Biochemist: The target is the type II toxin-antitoxin system HicB family antitoxin from Francisella noatunensis.

Target sequence: MKFRYKLQKDTNDSFLVTFPDIPEACTVIEKLEDLNNEATDALISAFDFYIESNMEIPCYKGKSSDVIFLSTNIALKVLLHNEFISSNIKKVDVFLT

Starting minibinder: SVDLSNMTLKEIKELAEEKPDEFEEGIRAMLGGDASPEQVKAVVATLKKYFKKGLAPLEEELQ

Co-folded model of the target and the binder:
Amino acid sequence: MKFRYKLQKDTNDSFLVTFPDIPEACTVIEKLEDLNNEATDALISAFDFYIESNMEIPCYKGKSSDVIFLSTNIALKVLLHNEFISSNIKKVDVFLT
Amino acid sequence: SVDLSNMTLKEIKELAEEKPDEFEEGIRAMLGGDASPEQVKAVVATLKKYFKKGLAPLEEELQ
């Protein structure tokens, strides 16, 4: 399970990190060695908004190399959340149709 | 109260087989406090379906 990121040089020694598929997530890093940890923390924080709002978390399935991989346990939480949301949508559609 | 976030997939599968009530409670906690019993059961059924196929297909889905 992976998410695209973009780096934009902000000021002399810092980078703005954004996520094309997760507009609610962003962070600023000063060293590229901090990217994985800070990007992961920004994604986890953004996922809380998706979970509270009962929204499917959009996962990236393309071939870009500029991606953050989730740990197994976080990836499982995202998978089960998305299955929960899909189950709700199907039940409502059947009832309304 | 079982915390699934600290368990391996194998440990979660074993919990689901040996202590199904604790497994379901762990799922409910992971989904959040406002998940209905029917929604929890749907997620439990989905995860059990993955476990029946073996852990490799689930690991592949999580990659």

Structural biologist: Every structure and binding outcome here is a prediction, with nothing measured.

Biochemist: The first candidate is L4N/E61S. Binder L4 grazes target N73, and E61 rests against target L79. What happens?

Structural biologist: Predicted affinity falls, and no reliable pose emerges. Both substitutions remove carbon that could cover the target's surface, which may matter. The starting sequence remains the working design.

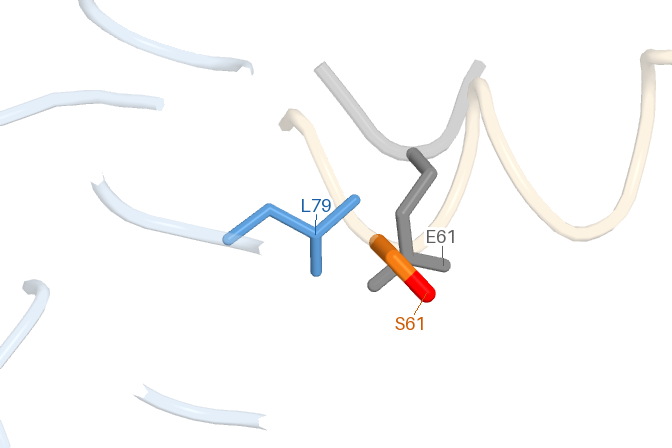
E61S near target L79, with the old side chain gray, the new one orange and target residues blue. In every panel, a dashed line is a polar contact in that particular model; some don't hold up in repeat predictions, and the text doesn't count them.

Biochemist: What about A42V/V43I, in binder helix 3? A42 skims target S87, while V43 sits against target L80 and F84.

Structural biologist: It is a poorer predicted binder, with an uncertain placement. Both new residues branch at the beta carbon and may fit awkwardly here.

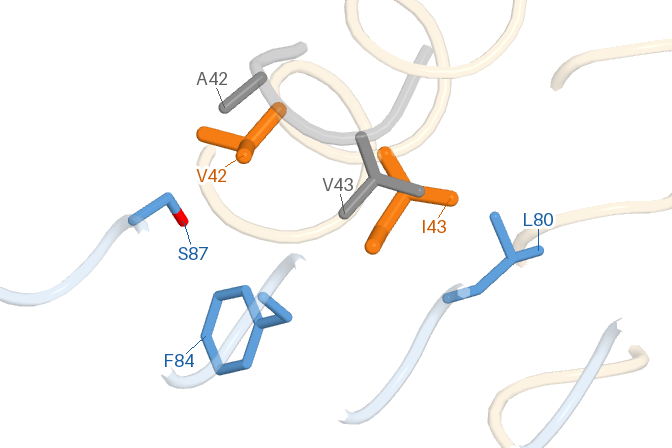
V43I and A42V with target L80, F84 and S87.

Biochemist: Next is D34K/Y50H. Loop residue D34 has no lasting target contact, and Y50 in helix 3 leans on target L79.

Structural biologist: Predicted affinity rises sharply, making this the working design. K34 forms a salt bridge with target E52, and H50 hydrogen-bonds to target E83. Both plausibly help by complementing acidic side chains, though their shares cannot be separated. Binder A42 also settles against target F84, and binder L4 replaces S5 in bonding to target N73.

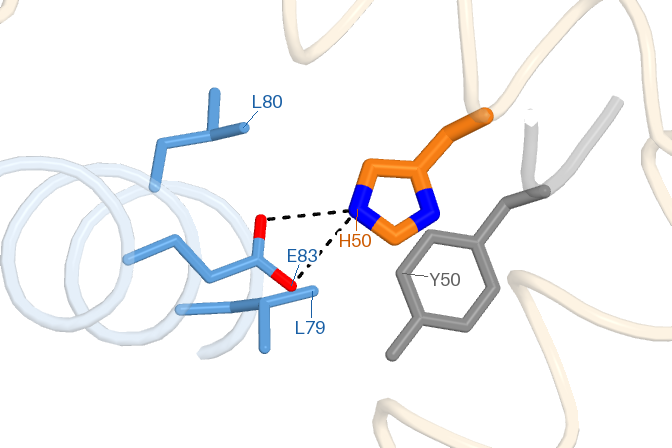
Y50H with target L79, L80 and E83.

Biochemist: And Q39H/L62I? Q39 lies against target F84. L62, in helix 4, contacts target A75, L76 and L79 and shares a backbone hydrogen bond with target M1.

Structural biologist: Computed binding goes down steeply. H39 still meets F84, and I62 keeps the backbone bond but trades L79 for target T72. Leucine's shape may suit that hydrophobic patch better, although histidine could also be responsible.

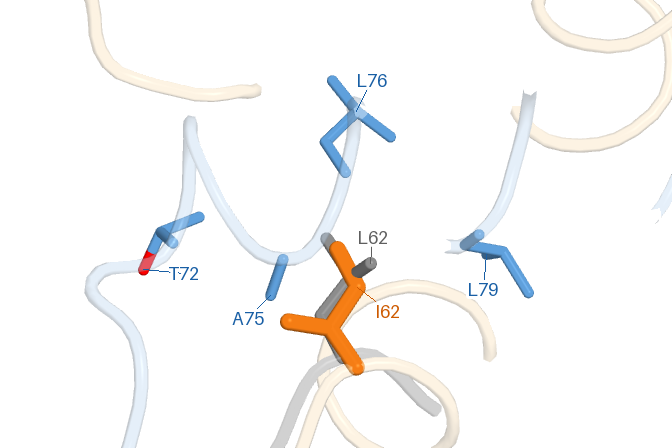
L62I with target T72, A75, L76 and L79.

Biochemist: K34R/L47R changes the lysine paired with target E52 and a helix 3 leucine touching target L80.

Structural biologist: That is a much poorer predicted binder, lacking a dependable pose. Arginine preserves the charge at 34, so I suspect the cost of putting a charge against hydrophobic L80.

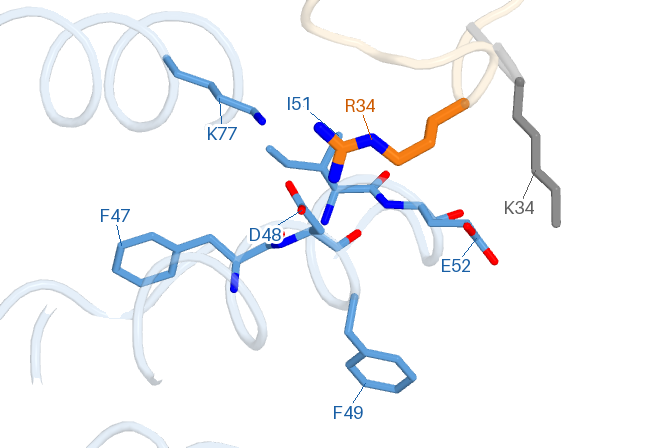
K34R, laid onto the earlier design's pose, with target F47, D48, F49, I51, E52 and K77.

Biochemist: How does S5Y/M30A/Q39K fare? S5 brushes target N73, M30 in helix 2 lies along target K77, and Q39 meets target F84.

Structural biologist: Predicted affinity falls a long way, and the binding mode is unresolved. Alanine may leave K77's carbon chain uncovered, but the added bulk at 5 or charge at 39 could matter too.

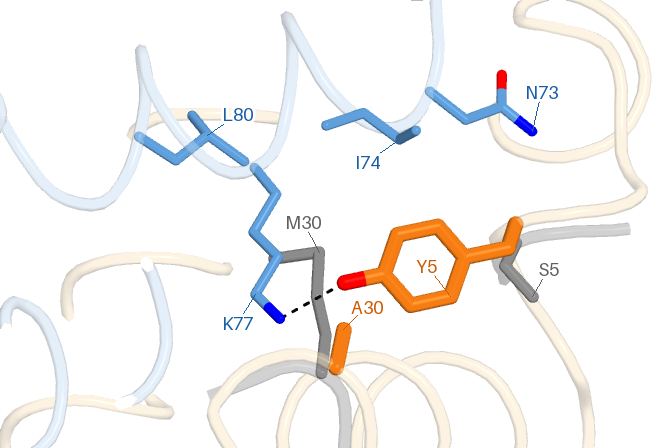
S5Y and M30A with target N73, I74, K77 and L80.

Biochemist: Then L31F/T46I. L31 in helix 2 only just reaches target I51, and T46 in helix 3 contacts target E83.

Structural biologist: Computed binding goes up, and this becomes the working design. F31 lies against target K77 and H81, while I46 keeps E83 and adds target F84. Together they probably bury more nonpolar surface along the target helix.

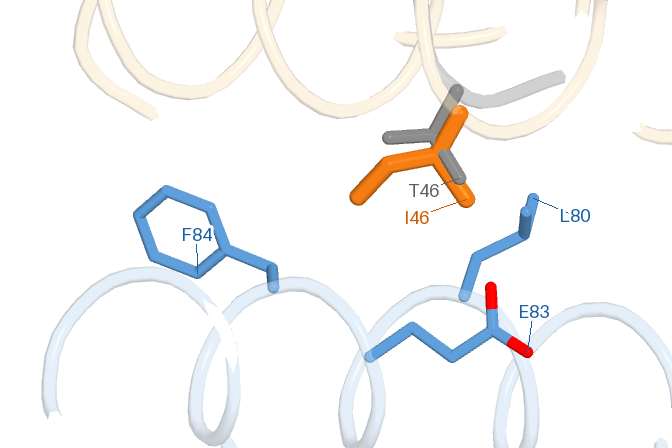
T46I with target L80, E83 and F84.

Biochemist: Consider M30L/A35V. M30 touches target K77 and makes a backbone hydrogen bond with it, while loop residue A35 has no regular partner.

Structural biologist: Predicted affinity is essentially unchanged, so the working design stays. L30 preserves both interactions, suggesting leucine can stand in for methionine, and V35 merely grazes target I51.

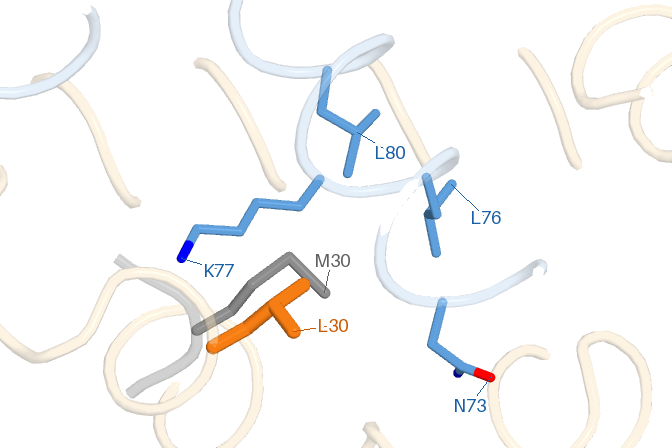
M30L with target N73, L76, K77 and L80.

Biochemist: What of S5G/L9I? S5 lightly touches target N73, and L9 in helix 1 rests on target T72.

Structural biologist: Computed binding drops heavily, with no trustworthy pose. Glycine might loosen the loop beside N73, or isoleucine might fit T72 less well.

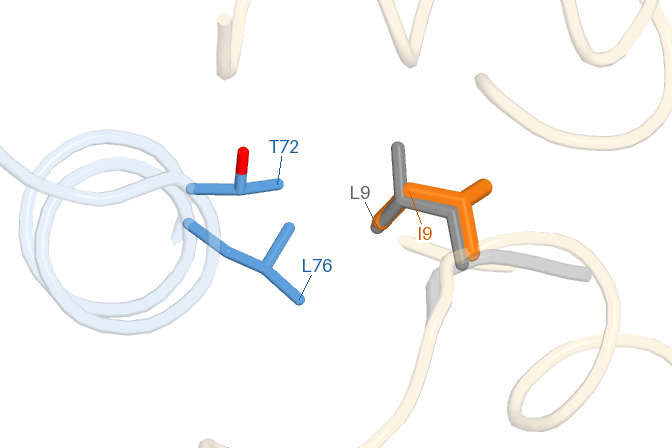
L9I, laid onto the earlier design's pose, with target T72 and L76.

Biochemist: Now L4F/R28H/M30L. L4 has a backbone hydrogen bond to target N73, R28 has no stable target contact, and M30 engages target K77.

Structural biologist: The result is a far poorer predicted binder. F4 loses the bond and only skims N73 and target L76, while H28 remains unengaged. L30 keeps its contacts and seemed tolerated earlier, so suspicion falls on the other substitutions, especially the ring at 4.

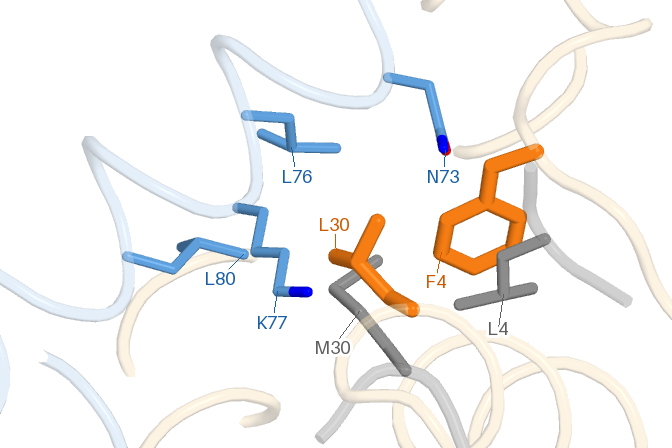
M30L and L4F with target N73, L76, K77 and L80.

Biochemist: I12L/L62I swaps isomers. I12 in helix 1 brushes target N73 and L76, and L62 covers target A75, L76 and L79.

Structural biologist: Predicted affinity falls markedly, and the pose is uncertain. L62I has now accompanied large losses with different partners, hinting that the position of the branch matters.

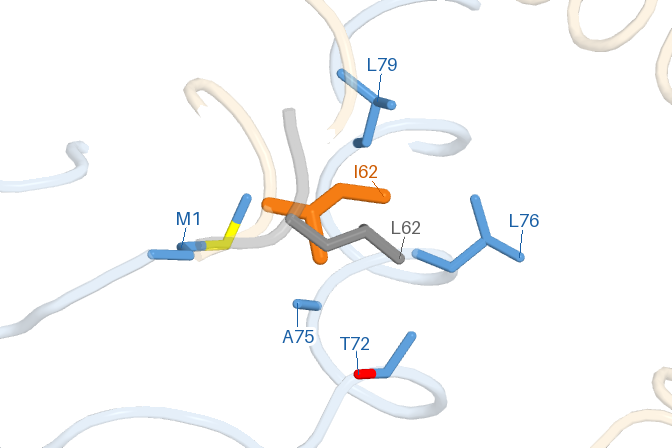
L62I with target M1, T72, A75, L76 and L79.

Biochemist: And M30E/A42L/L62F? M30 contacts target K77, A42 target F84, and L62 that same hydrophobic patch.

Structural biologist: Computed binding goes far down, and the binder shifts. E30 gains a salt bridge to K77, L42 still meets F84, and F62 retains the patch. However, binder L4 and M7 lose their bonds to target N73, and binder K34 loses its bridge to target E52. The new charge pair apparently cannot compensate.

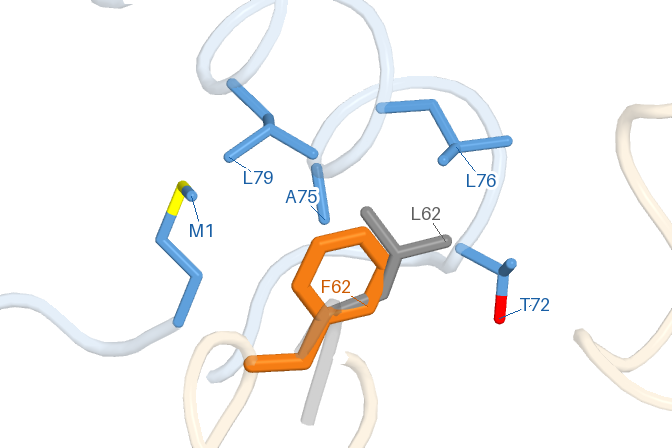
L62F with target M1, T72, A75, L76 and L79.

Biochemist: Take L4V/A42R/L47I. L4 bonds to target N73, A42 faces target F84, and L47 touches target L80.

Structural biologist: It is a considerably poorer predicted binder and finds no convincing pose. Beta branching at 4 or 47, or a long charged side chain beside F84, could each disturb the fit.

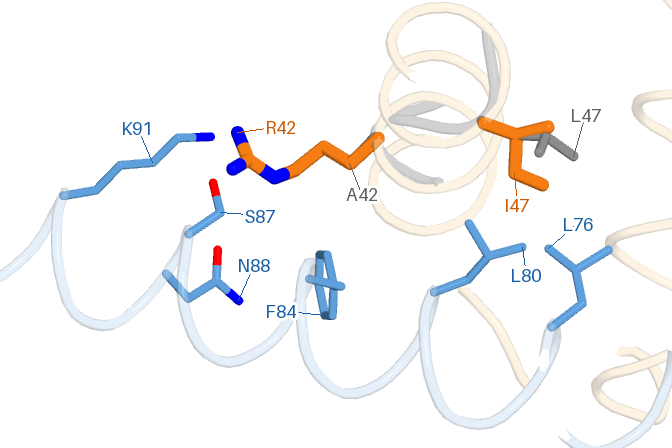
L47I and A42R, laid onto the earlier design's pose, with target L76, L80, F84, S87, N88 and K91.

Biochemist: What about K19N/F31L/A42Q? Loop residue K19 has no consistent target contact, F31 lies on target K77 and H81, and A42 on target F84.

Structural biologist: Predicted affinity falls substantially as the binder moves. L31 now meets target V92, Q42 only brushes F84 and target I89, and N19 remains free. The backbone bonds to target N73 and K77 disappear. The ring at 31 may have helped hold the binder in place.

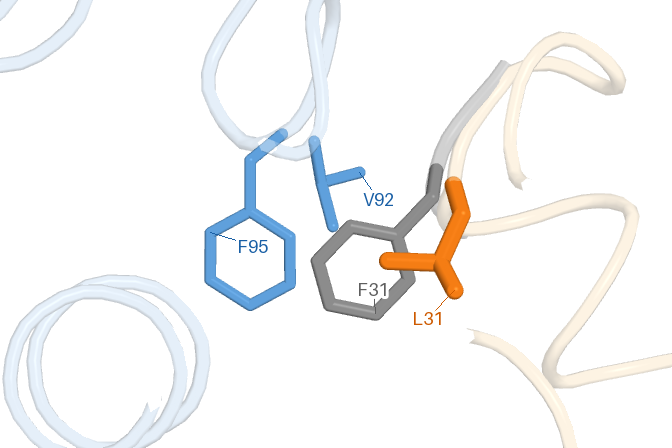
F31L with target V92 and F95, the old binder laid onto the new pose.

Biochemist: Next, A42Q/K52A/E61A. A42 touches target F84, and binder K52 has no steady partner on the target. E61 contacts target L79, close to the like charge of target E83.

Structural biologist: Computed binding goes down sharply. Q42 skims target I89 and K90, A52 stays unengaged, and A61 leaves L79, barely reaching target M1. The links to target N73 and E52 also go. Covering L79 may be worth more than relieving the repulsion, which would fit the earlier loss with serine at 61.

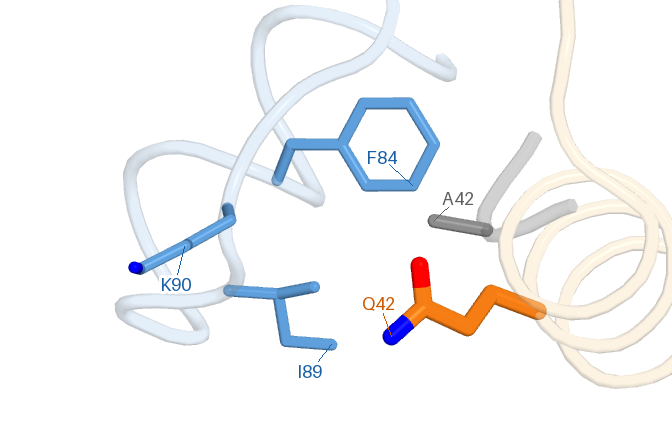
A42Q with target F84, I89 and K90.

Biochemist: How about M7L/Q39L/H50F? Loop residue M7 has a backbone hydrogen bond to target N73, Q39 contacts target F84, and H50 bonds to target E83.

Structural biologist: This makes a much poorer predicted binder, in a shifted pose. L7 loses N73, and L39 keeps F84. F50 lies against target L79 and E83, but its ring cannot supply histidine's hydrogen bond. The lost polar contacts probably contribute.

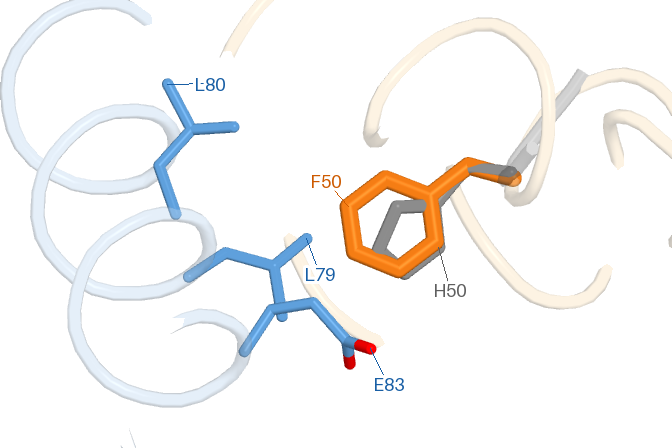
H50F with target L79, L80 and E83, the old binder laid onto the new pose.

Biochemist: Then F31M/L62Y, replacing the ring against target K77 and H81 and the leucine against target A75, L76 and L79.

Structural biologist: Predicted affinity falls greatly, leaving no credible pose. Methionine lacks the ring's flat face, and tyrosine may be too large or polar for the patch.

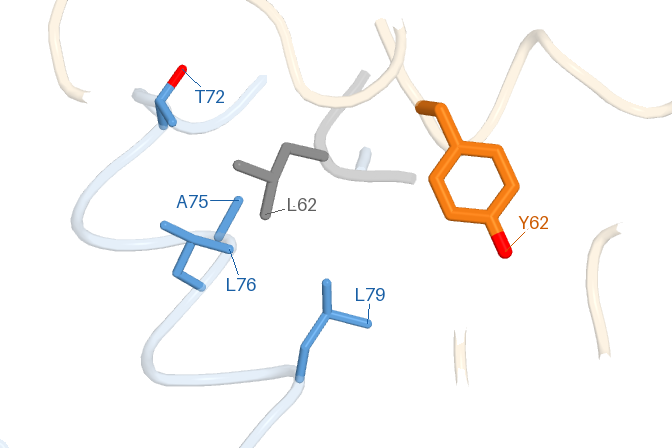
L62Y with target T72, A75, L76 and L79.

Biochemist: And K19D/A42Q/V43L? K19 makes no lasting target contact, A42 meets target F84, and V43 target L80.

Structural biologist: Computed binding goes up, giving a new working design. Q42 rests on F84 and hydrogen-bonds to target N88, L43 spans L80 and F84, and binder L47 gains target L76. D19 stays unengaged. Leucine may fill this space better than valine or isoleucine. A42Q also appeared in two losing candidates, so its value may depend on the accompanying substitutions.

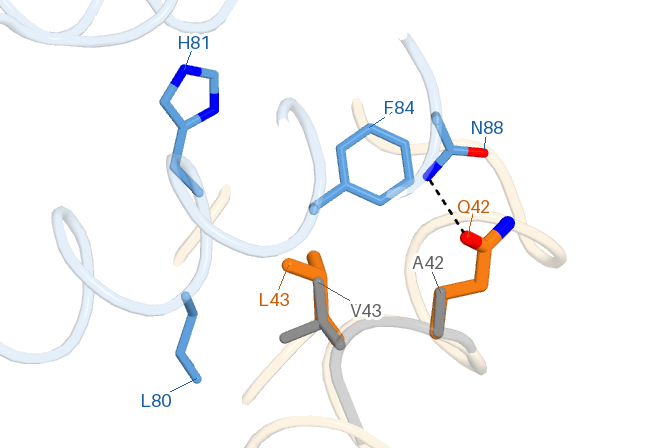
V43L and A42Q with target L80, H81, F84 and N88.

Biochemist: Which design comes out best overall?

Structural biologist: That last one, a far better predicted binder than the start, with a confidently modelled interface. It carries K19D/L31F/D34K/A42Q/V43L/T46I/Y50H.

Final sequence: SVDLSNMTLKEIKELAEEDPDEFEEGIRAMFGGKASPEQVKQLVAILKKHFKKGLAPLEEELQ

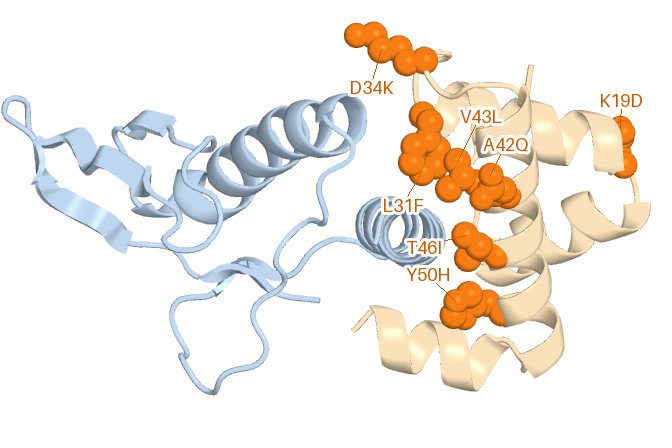
The whole final complex, with the target pale blue, the binder pale orange and side chains that differ from the start as orange spheres.

Biochemist: So what does this target want from a binder?

Structural biologist: The predictions favor hydrophobic cover for target A75, L76, L79, L80 and F84, supplied by binder L43, I46, L47 and L62. They also favor an aromatic ring at binder 31 against target I51, K77 and H81, and methionine or perhaps leucine at 30.

Around that core, they favor polar partners: binder K34 for target E52, H50 for target E83 and, in this setting, Q42 for target N88. Binder L9 on target T72, Q39 on F84 and E61 on L79 seem worth keeping. So do the backbone bonds from binder 4 and 7 to target N73, and from 62 and 63 to target M1.

They disfavor charge at binder 47, short side chains at 61, losing the ring at 31, and replacing leucine at 4, 47 or 62, even with a similar residue. Every candidate combines substitutions, so each preference at a single position remains an inference.